# Mutating an antibody Fv against a Microviridae nonstructural protein

The target is a nonstructural protein from Microviridae sp., or possibly one domain of it: MDTWLNQTKGSKMKKLYTVYDRKAQQYAPPFTEISDGTAIRAMQDVMKNADHPFSSYPEDYELISLADFDEQTGEIVVQKPLQVITMITLKGE

The starting Fv, numbered sequentially along each chain: VH: EVQLQQSGTVLARPGTSVKMSCKASGYTFTDYAMHWVKQRPGQGLEWIGSIDPDDGETNYKQKFKGKAKLTAVTSASTAYMEVNSLTNEDSAVYYCTRPLYTRIPGYWGQGTLVTVSA VL: DIQMTQTTSSLSASLGDRVTIGCRASQDLHDDTNWYQQKPDGAVRLLIYYDMLLASGVPSRFSGSGSGTHFSLTISNLEQEDIGTYFCHQSESSLSTFGSGTKLEIK

Predicted structure:
């Protein structure tokens, strides 16, 4: 089957993410995760600290997908910044 | 509220084509891809393809390349799917669906039943 | 393609039961499994996304679990309105796929 997998090469591909701060109108330094799901879990882990800004002001923060990243070749396939989820949704509001 | 309203039931003859519609409301039509899903009677859900209504870019599952054609008319907030060269295997309910955010179908149309018979 | 397999095609249970519907992926998934309900009239809605997040308006008696290649949807305290067919789905790859479905009937 001809699939879109040729763009993201195998199970070792990573994705680049960031968090957008709506009040500051600024993107944080990017980080990598293997999938949207693991990026979301990373945000949930950060939010276990009730004093963290994502927990205190969840309406201000959005998890954003930026690119696919091949850790073996160093290739980055850039995409439009795409919202994965908001911190308000993760907090259960 | 997000709503996807699909066109009505189609009774078609083998060898003809059908074009069905999915009219979107409650959001900015060009902000999200529209996906199409096939379900044969008594069977599961099968992804057909998607269209980005902003630039018309399409993606198809391999078995549907050349069989289905996806288009969108942004001024009407409507996505379309045309299925050509109809056979009994094309008798199915066809759904349009919009992602919740980017990759997960979250909003679904009511489905369009297509029945192909002689 | 990542294939999603639901080996149980049909399941009968009584009101109030705890029901678990299973799903197996053809390769490891990383928190990208979703669950859908199709009502008898054909209406489809998202229940669970990213393995365990509850979609808006979905009762808390629905929950998702699993990791790697094995996933499940659990309905605690089964109600009449839960009649329908349940599909697992993966959104990890760009070509997302659905399981074959498990029809839930109430005795």
């Amino acid at each position: 089957m001809d699939t879109w997998l040729n763009q993201t090469k195998g199970s070792k591909m990573k994705k680049l993410y960031t968090v957008y701060d709506r009040k500051a109108q600024q993107y944080a330094p990017p980080f990598t995760e293997i999938s949207d799901g693991t990026a979301i879990r990373a945000m949930q882990d950060v939010m276990k600290n009730a004093d963290h800004p994502f927990s205190s002001y969840p309406e201000d923060y959005e998890l954003i997908s930026l690119a696919d990243f091949d850790e073996q070749t160093g290739e980055i396939v850039v995409q439009k910044p795409l919202q994965v989820i908001t911190m308000i949704t993760l907090k259960g509001e | 509220e997000v709503q996807l309203q699909q066109s009505g039931t189609v009774l078609a003859r083998p060898g003809t084509s059908v074009k069905m519609s999915c009219k979107a409301s409650g959001y900015t039509f060009t902000d999200y891809a529209m996906h199409w899903v096939k379900q044969r009677p008594g069977q599961g859900l099968e992804w057909i393809g998607s269209i980005d209504p902003d630039d018309g870019e399409t993606n198809y599952k391999q078995k549907f390349k050349g069989k289905a054609k996806l288009t969108a008319v942004t001024s009407a907030s409507t996505a379309y799917m045309e299925v050509n060269s109809l056979t009994n295997e094309d008798s199915a309910v066809y759904y349009c669906t919009r992602p919740l955010y980017t990759r997960i179908p979250g909003y679904w149309g009511q489905g369009t039943l297509v029945t192909v018979s002689a | 393609d990542i294939q999603m397999t639901q080996t149980t095609s049909s399941l009968s249970a009584s009101l109030g039961d705890r029901v678990t519907i299973g799903c197996r992926a053809s390769q490891d998934l990383h928190d990208d499994t979703n669950w859908y309900q199709q009502k008898p009239d054909g209406a489809v809605r998202l229940l669970i996304y990213y393995d365990m997040l509850l979609a808006s308006g979905v009762p808390s008696r629905f929950s998702g679990s699993g990791s790697g290649t094995h996933f499940s949807l659990t309905i605690s305290n089964l109600e009449q309105e839960d009649i329908g067919t349940y599909f697992c789905h993966q959104s990890e790859s760009s070509l997302s796929t659905f399981g074959s479905g498990t029809k839930l009937e109430i005795k």

All structures and binding outcomes here are computational predictions, and none comes from an experiment.

## 1. Heavy R103H and light L95F

The variant carrying heavy R103H and light L95F is predicted to be a much weaker binder. In the parent, heavy R103 in CDR-H3 forms a salt bridge with target D36, despite lying near the positive target K15. Light L95, in CDR-L3, makes no consistent contact. The variant has no reliable bound pose. A shorter, mostly neutral histidine probably cannot keep the bridge, though either mutation could be responsible.

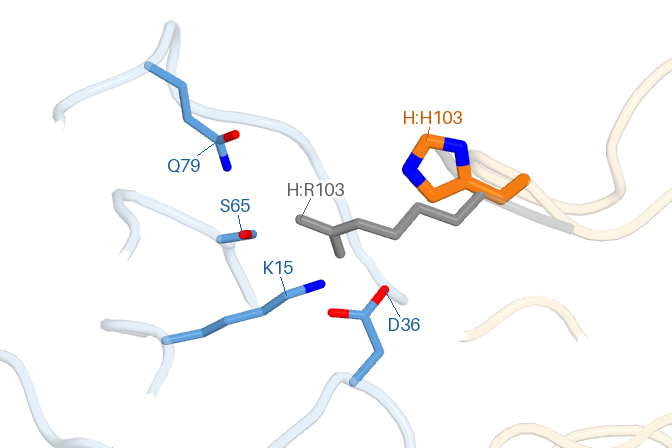
Heavy R103H near target K15, D36, S65 and Q79, with the old side chain gray, the new one orange and target residues blue. Dashes in these pictures mark polar contacts in a single prediction; some don't hold up in repeat predictions, and the text doesn't count them.

## 2. Light Y50W

With light Y50W, the predicted outcome is a steep decline in binding. The parent's tyrosine, in CDR-L2, hydrogen bonds to target D36 and rests against target D36, G37, I40 and V84. With tryptophan, the complex cannot be modelled with confidence. The larger ring lacks a hydroxyl, which suggests that aromatic character alone is not enough here.

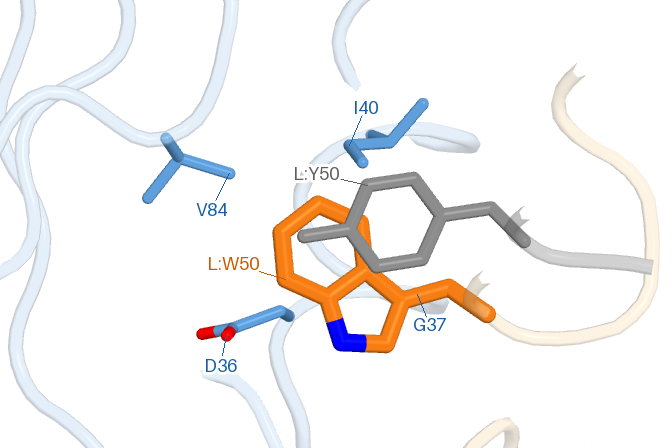
Light Y50W beside target D36, G37, I40 and V84.

## 3. Heavy T102S and light Y50E

In the variant with heavy T102S and light Y50E, the modelled hold on the target is far weaker. Heavy T102 in CDR-H3 normally leans on target L82, and serine lacks its methyl group. Glutamate at light 50 removes the ring and would put a negative charge near target D36. No dependable pose emerges, and the two effects cannot be separated.

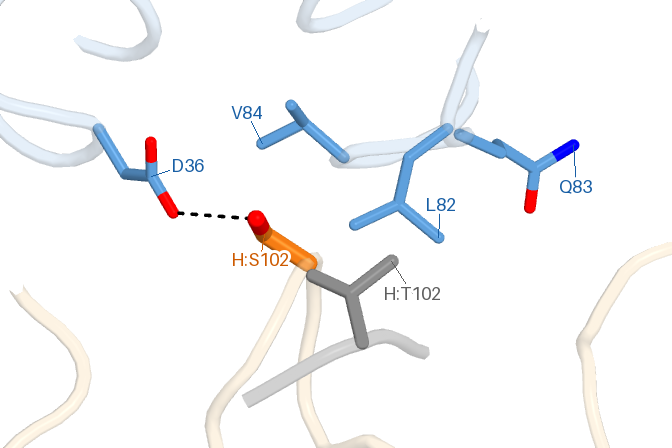
Heavy T102S with target D36, L82, Q83 and V84.

## 4. Heavy R103K and light L53Y

Heavy R103K and light L53Y together severely undermine the predicted interaction, leaving the pose uncertain. Lysine keeps the charge that pairs with target D36 but loses arginine's broad hydrogen-bonding tip. Tyrosine adds bulk in CDR-L2, where light L53 touches target L90. Either could be the problem.

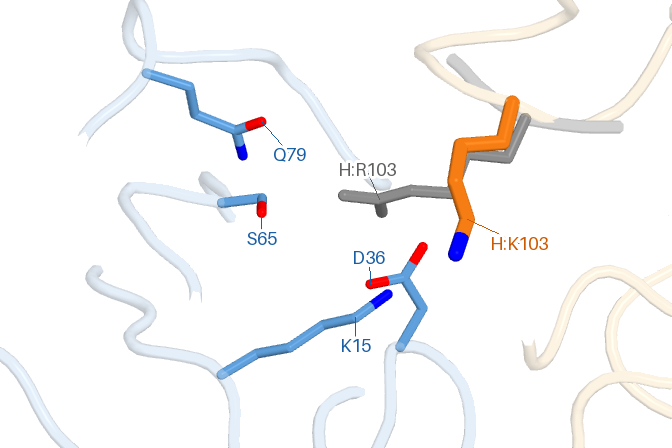
Heavy R103K near target K15, D36, S65 and Q79.

## 5. Heavy R103D and light Y50K

Combining heavy R103D with light Y50K badly compromises predicted affinity, and the Fv finds no convincing placement. Both original residues contact target D36. Aspartate would turn the salt bridge into a repulsion, while lysine could attract D36 but lacks the ring that covers target I40 and V84.

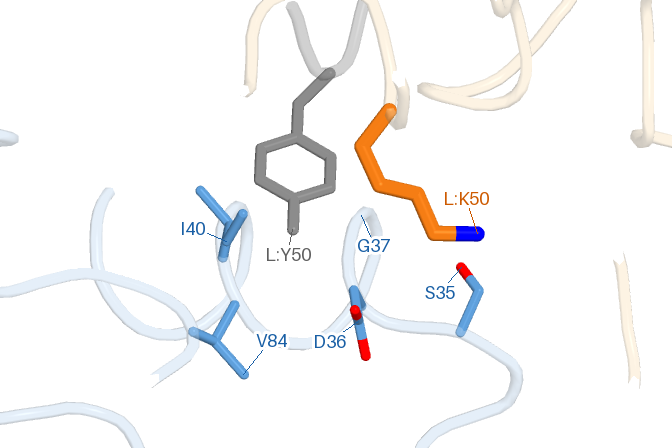
Light Y50K among target S35, D36, G37, I40 and V84.

## 6. Heavy Y101H and light L53V

For heavy Y101H with light L53V, the model gives greatly impaired binding and no trustworthy pose. Heavy Y101 in CDR-H3 lies along target Q83, V84 and I85 and hydrogen bonds to target T89. Histidine may be too short to do both jobs, and valine at light 53 may fall short of target L90.

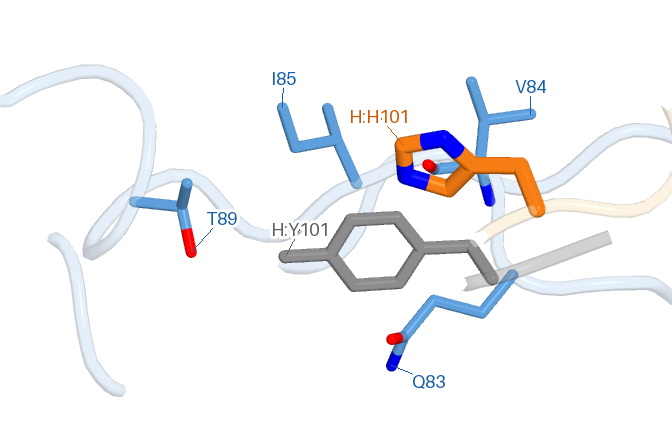
Heavy Y101H, overlaid on the parent's pose, with target Q83, V84, I85 and T89.

## 7. Heavy Y101A and heavy R103V

The variant with heavy Y101A and R103V comes out as a far weaker binder in the model, with its position unresolved. Alanine removes the ring along target Q83 to I85, and valine cannot form a salt bridge with target D36. CDR-H3 plausibly loses two anchors at once.

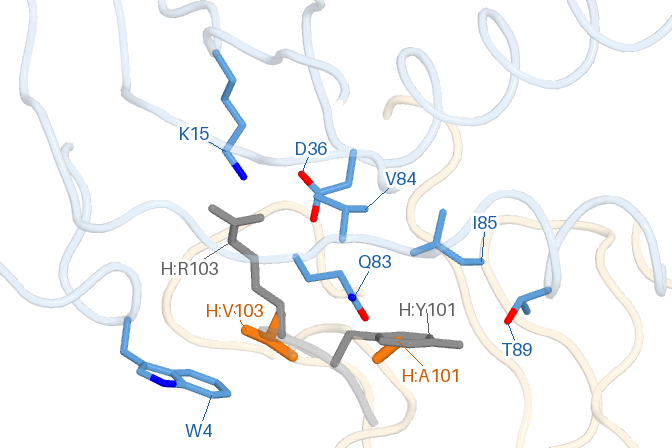
Heavy Y101A and R103V with target W4, K15, D36, Q83, V84, I85 and T89.

## 8. Light Y50D and light S94G

Light Y50D and S94G go in together, and the predicted result is a sharp decline, with no credible pose. Light S94 in CDR-L3 has no stable contact to lose, although glycine could loosen the loop. The likelier cause is the aspartate, which replaces the hydrogen bond donor to target D36 with a like charge.

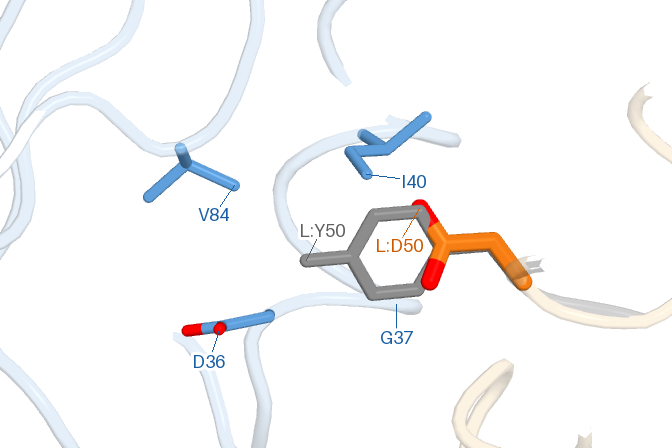
Light Y50D, overlaid on the parent's pose, beside target D36, G37, I40 and V84.

## 9. Light D31Y and light S94K

With light D31Y and S94K, the predicted hold on the target is stronger. In CDR-L1, D31 touches target G37 and forms a salt bridge with target R41. Tyrosine gives up that bridge but lies against G37, T38 and R41, at the start of a target helix. Glycine's lack of a side chain probably leaves room for the ring.

Light K94 makes a new salt bridge with target D68, and light E92 now meets target S35. Either mutation could account for the gain, and both carry forward in the new parent.

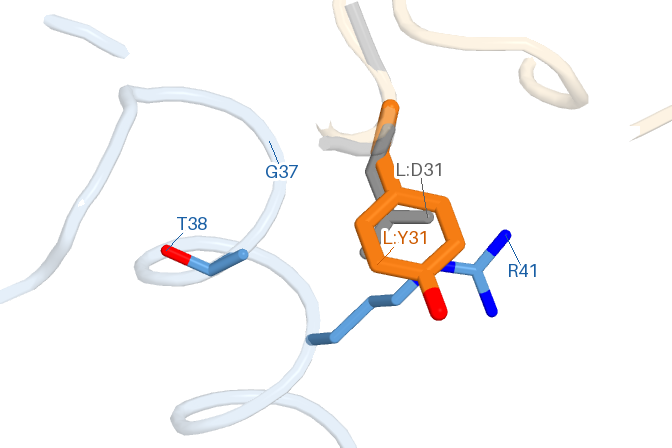
Light D31Y with target G37, T38 and R41.

## 10. Heavy R103S and light Y31Q

Heavy R103S with light Y31Q undermines the modelled interaction. Serine only grazes target D36, where arginine made a salt bridge. Glutamine keeps target G37 and hydrogen bonds to target Q44, but lets go of T38 and R41.

The pose shifts, and light H30 loses its backbone hydrogen bond to target S35. Heavy H35 and V37 now touch target W4, while heavy E46 comes close to the similarly charged target D2. The new contacts apparently do not repay the losses.

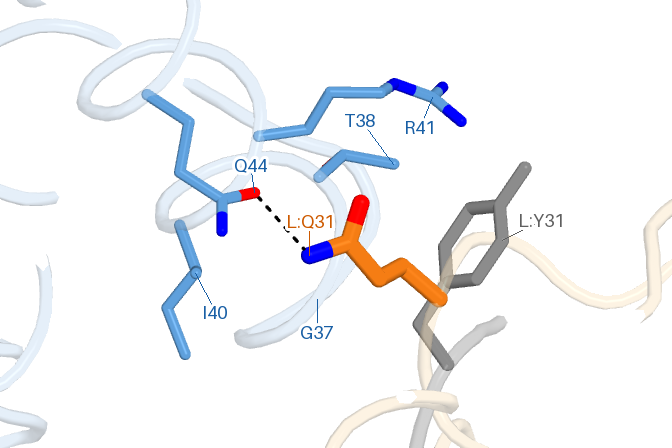
Light Y31Q with target G37, T38, I40, R41 and Q44.

## 11. Heavy Y101W and light Y31Q

Pairing heavy Y101W with light Y31Q heavily compromises expected affinity, and no reliable complex forms in the model. Tryptophan lacks the hydroxyl suited to target T89 and may fit poorly along target Q83 to I85. Glutamine again removes the ring from the target helix, so the blame cannot be assigned.

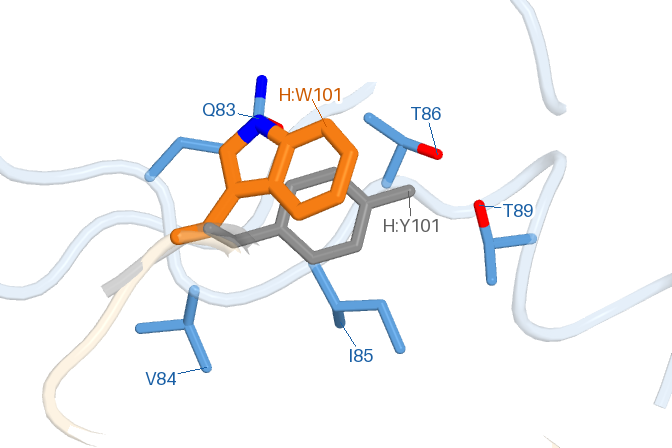
Heavy Y101W with target Q83, V84, I85, T86 and T89.

## 12. Light Y50K

For light Y50K alone, the prediction is greatly impaired binding, with no settled pose. A positive charge might seem a good match for target D36. However, the parent's tyrosine both hydrogen bonds to that aspartate and covers target I40 and V84, and a flexible lysine seems unable to replace the combination.

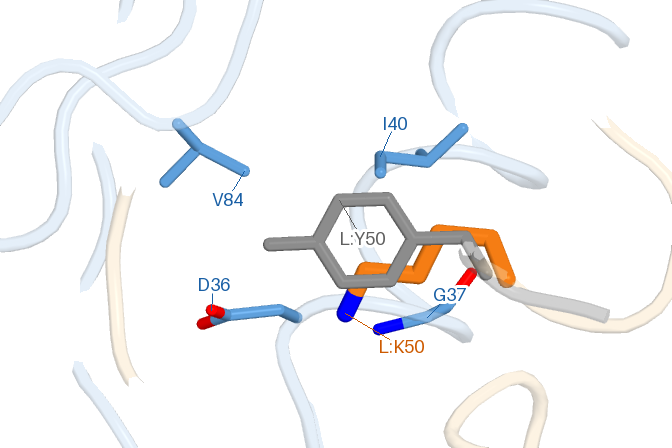
Light Y50K, overlaid on the parent's pose, beside target D36, G37, I40 and V84.

## 13. Light D32P

The light D32P variant is modelled as a much weaker binder, without a dependable pose. D32 in CDR-L1 hydrogen bonds to the backbone of target G37. Proline has no polar side chain and restricts the backbone, so it may both remove that bond and distort the loop.

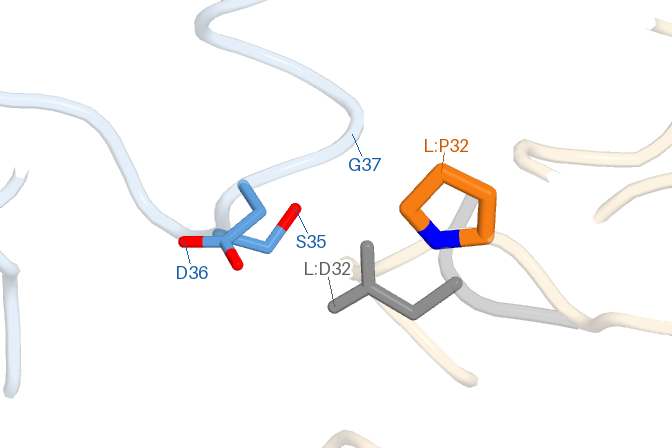
Light D32P, overlaid on the parent's pose, near target S35, D36 and G37.

## 14. Heavy T102A

The next mutation is heavy T102A, and the predicted outcome is a large improvement. Threonine's contact with target L82 gives way to a hydrogen bond between the backbones of heavy A102 and target Q83. Heavy R103 takes over the contact with L82 and hydrogen bonds to target Q79. Light Y50 trades its bond to target D36 for one to the backbone of target V84.

A smaller side chain probably lets CDR-H3 settle against the target strand. Serine is also small, but it was only tried alongside light Y50E, which may have masked any benefit. T102A joins the parent.

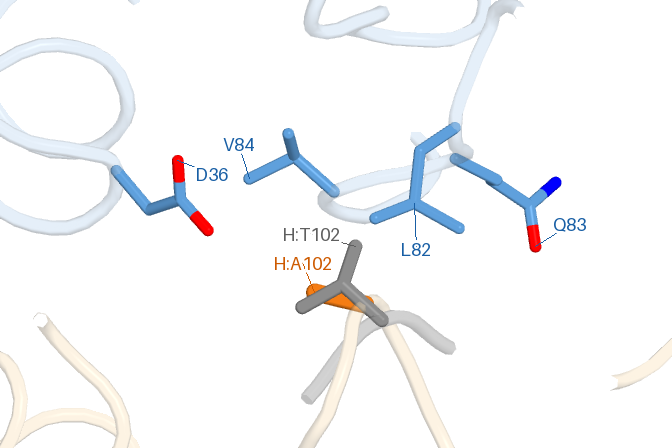
Heavy T102A with target D36, L82, Q83 and V84.

## 15. Heavy D55W and light E92F

With heavy D55W and light E92F, the computed hold on the target is stronger. In CDR-H2, tryptophan replaces a salt bridge to target K80 by lying against target Q79 and K80. In CDR-L3, phenylalanine extends glutamate's contact with target S35 to I34, and its backbone hydrogen bonds to target K15.

Heavy T30 gains a backbone hydrogen bond to target K80, and heavy R103 is no longer close to target K15. Light D32 bonds to the backbone of target D36, at the cost of nearing its charge, and light Y50 loses touch with target I85. Broader coverage of the target's loops may explain the gain, though neither mutation is tested alone. Both are kept.

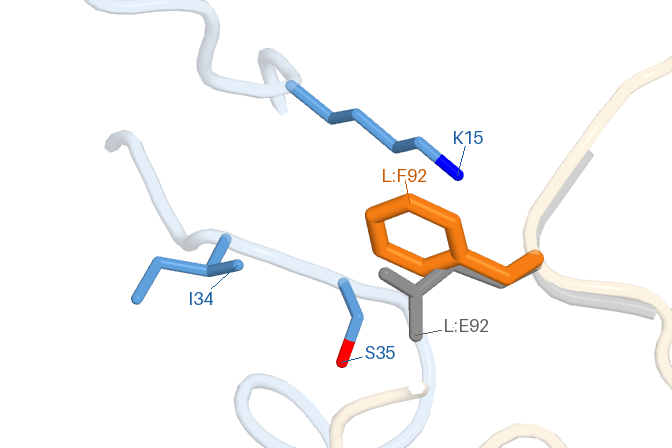
Light E92F with target K15, I34 and S35.

## 16. Heavy R103S and light Y50W

Together, heavy R103S and light Y50W severely undermine the predicted interaction. Serine loses arginine's hydrogen bond to target Q79 and only brushes target L82. Tryptophan spreads over target D36, G37, I40, V84 and I85, but lacks the hydrogen bonds that this parent's tyrosine makes to D36 and the V84 backbone.

Heavy A102 gains contact and a backbone bond with target V84. Heavy Y101, though, slips off target Q83 and V84 and touches T89 without hydrogen bonding to it. Extra surface at light 50 seems a poor trade for these specific contacts.

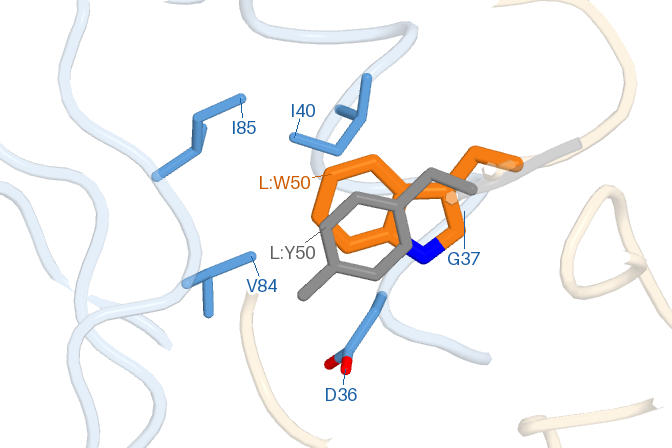
Light Y50W with target D36, G37, I40, V84 and I85.

## What the predictions favor

The best design is variant 15, carrying heavy D55W and T102A with light D31Y, E92F and S94K. It is predicted to bind far better than the starting Fv, with a confidently modelled interface.

Its sequence: VH: EVQLQQSGTVLARPGTSVKMSCKASGYTFTDYAMHWVKQRPGQGLEWIGSIDPDWGETNYKQKFKGKAKLTAVTSASTAYMEVNSLTNEDSAVYYCTRPLYARIPGYWGQGTLVTVSA VL: DIQMTQTTSSLSASLGDRVTIGCRASQDLHYDTNWYQQKPDGAVRLLIYYDMLLASGVPSRFSGSGSGTHFSLTISNLEQEDIGTYFCHQSFSKLSTFGSGTKLEIK

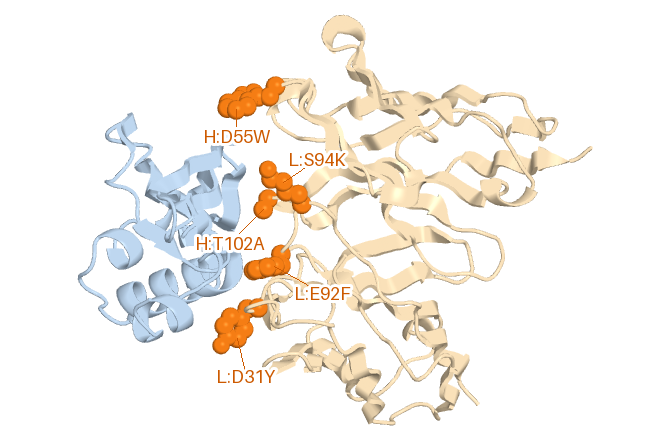
The final complex, with the target pale blue, the binder pale orange and side chains that differ from the start as orange spheres.

At the core, the predictions favor tyrosine at light 50, offering a ring to target I40 and V84 and hydrogen bonds to target D36 and the V84 backbone. Along the target's L82 to I85 strand, they favor tyrosine at heavy 101, a small alanine at heavy 102 and arginine at heavy 103. Every variant replacing heavy Y101 or R103 fares worse, although each also carries a second mutation.

Around that core, they favor aromatics at light 31, light 92 and heavy 55, each introduced as part of a pair. Acidic residues still serve the target's positive charges: heavy D52 and D54 pair with K80, and light D51 with R41. Light H30 and D32 hold the target's S35 to G37 stretch. Light K94's salt bridge is absent from the final model, so its value is uncertain.

The changes to avoid are charge or extra bulk at light 50, proline at light 32 and, more tentatively, anything that gives up the reach and hydrogen bonding of heavy Y101 and R103.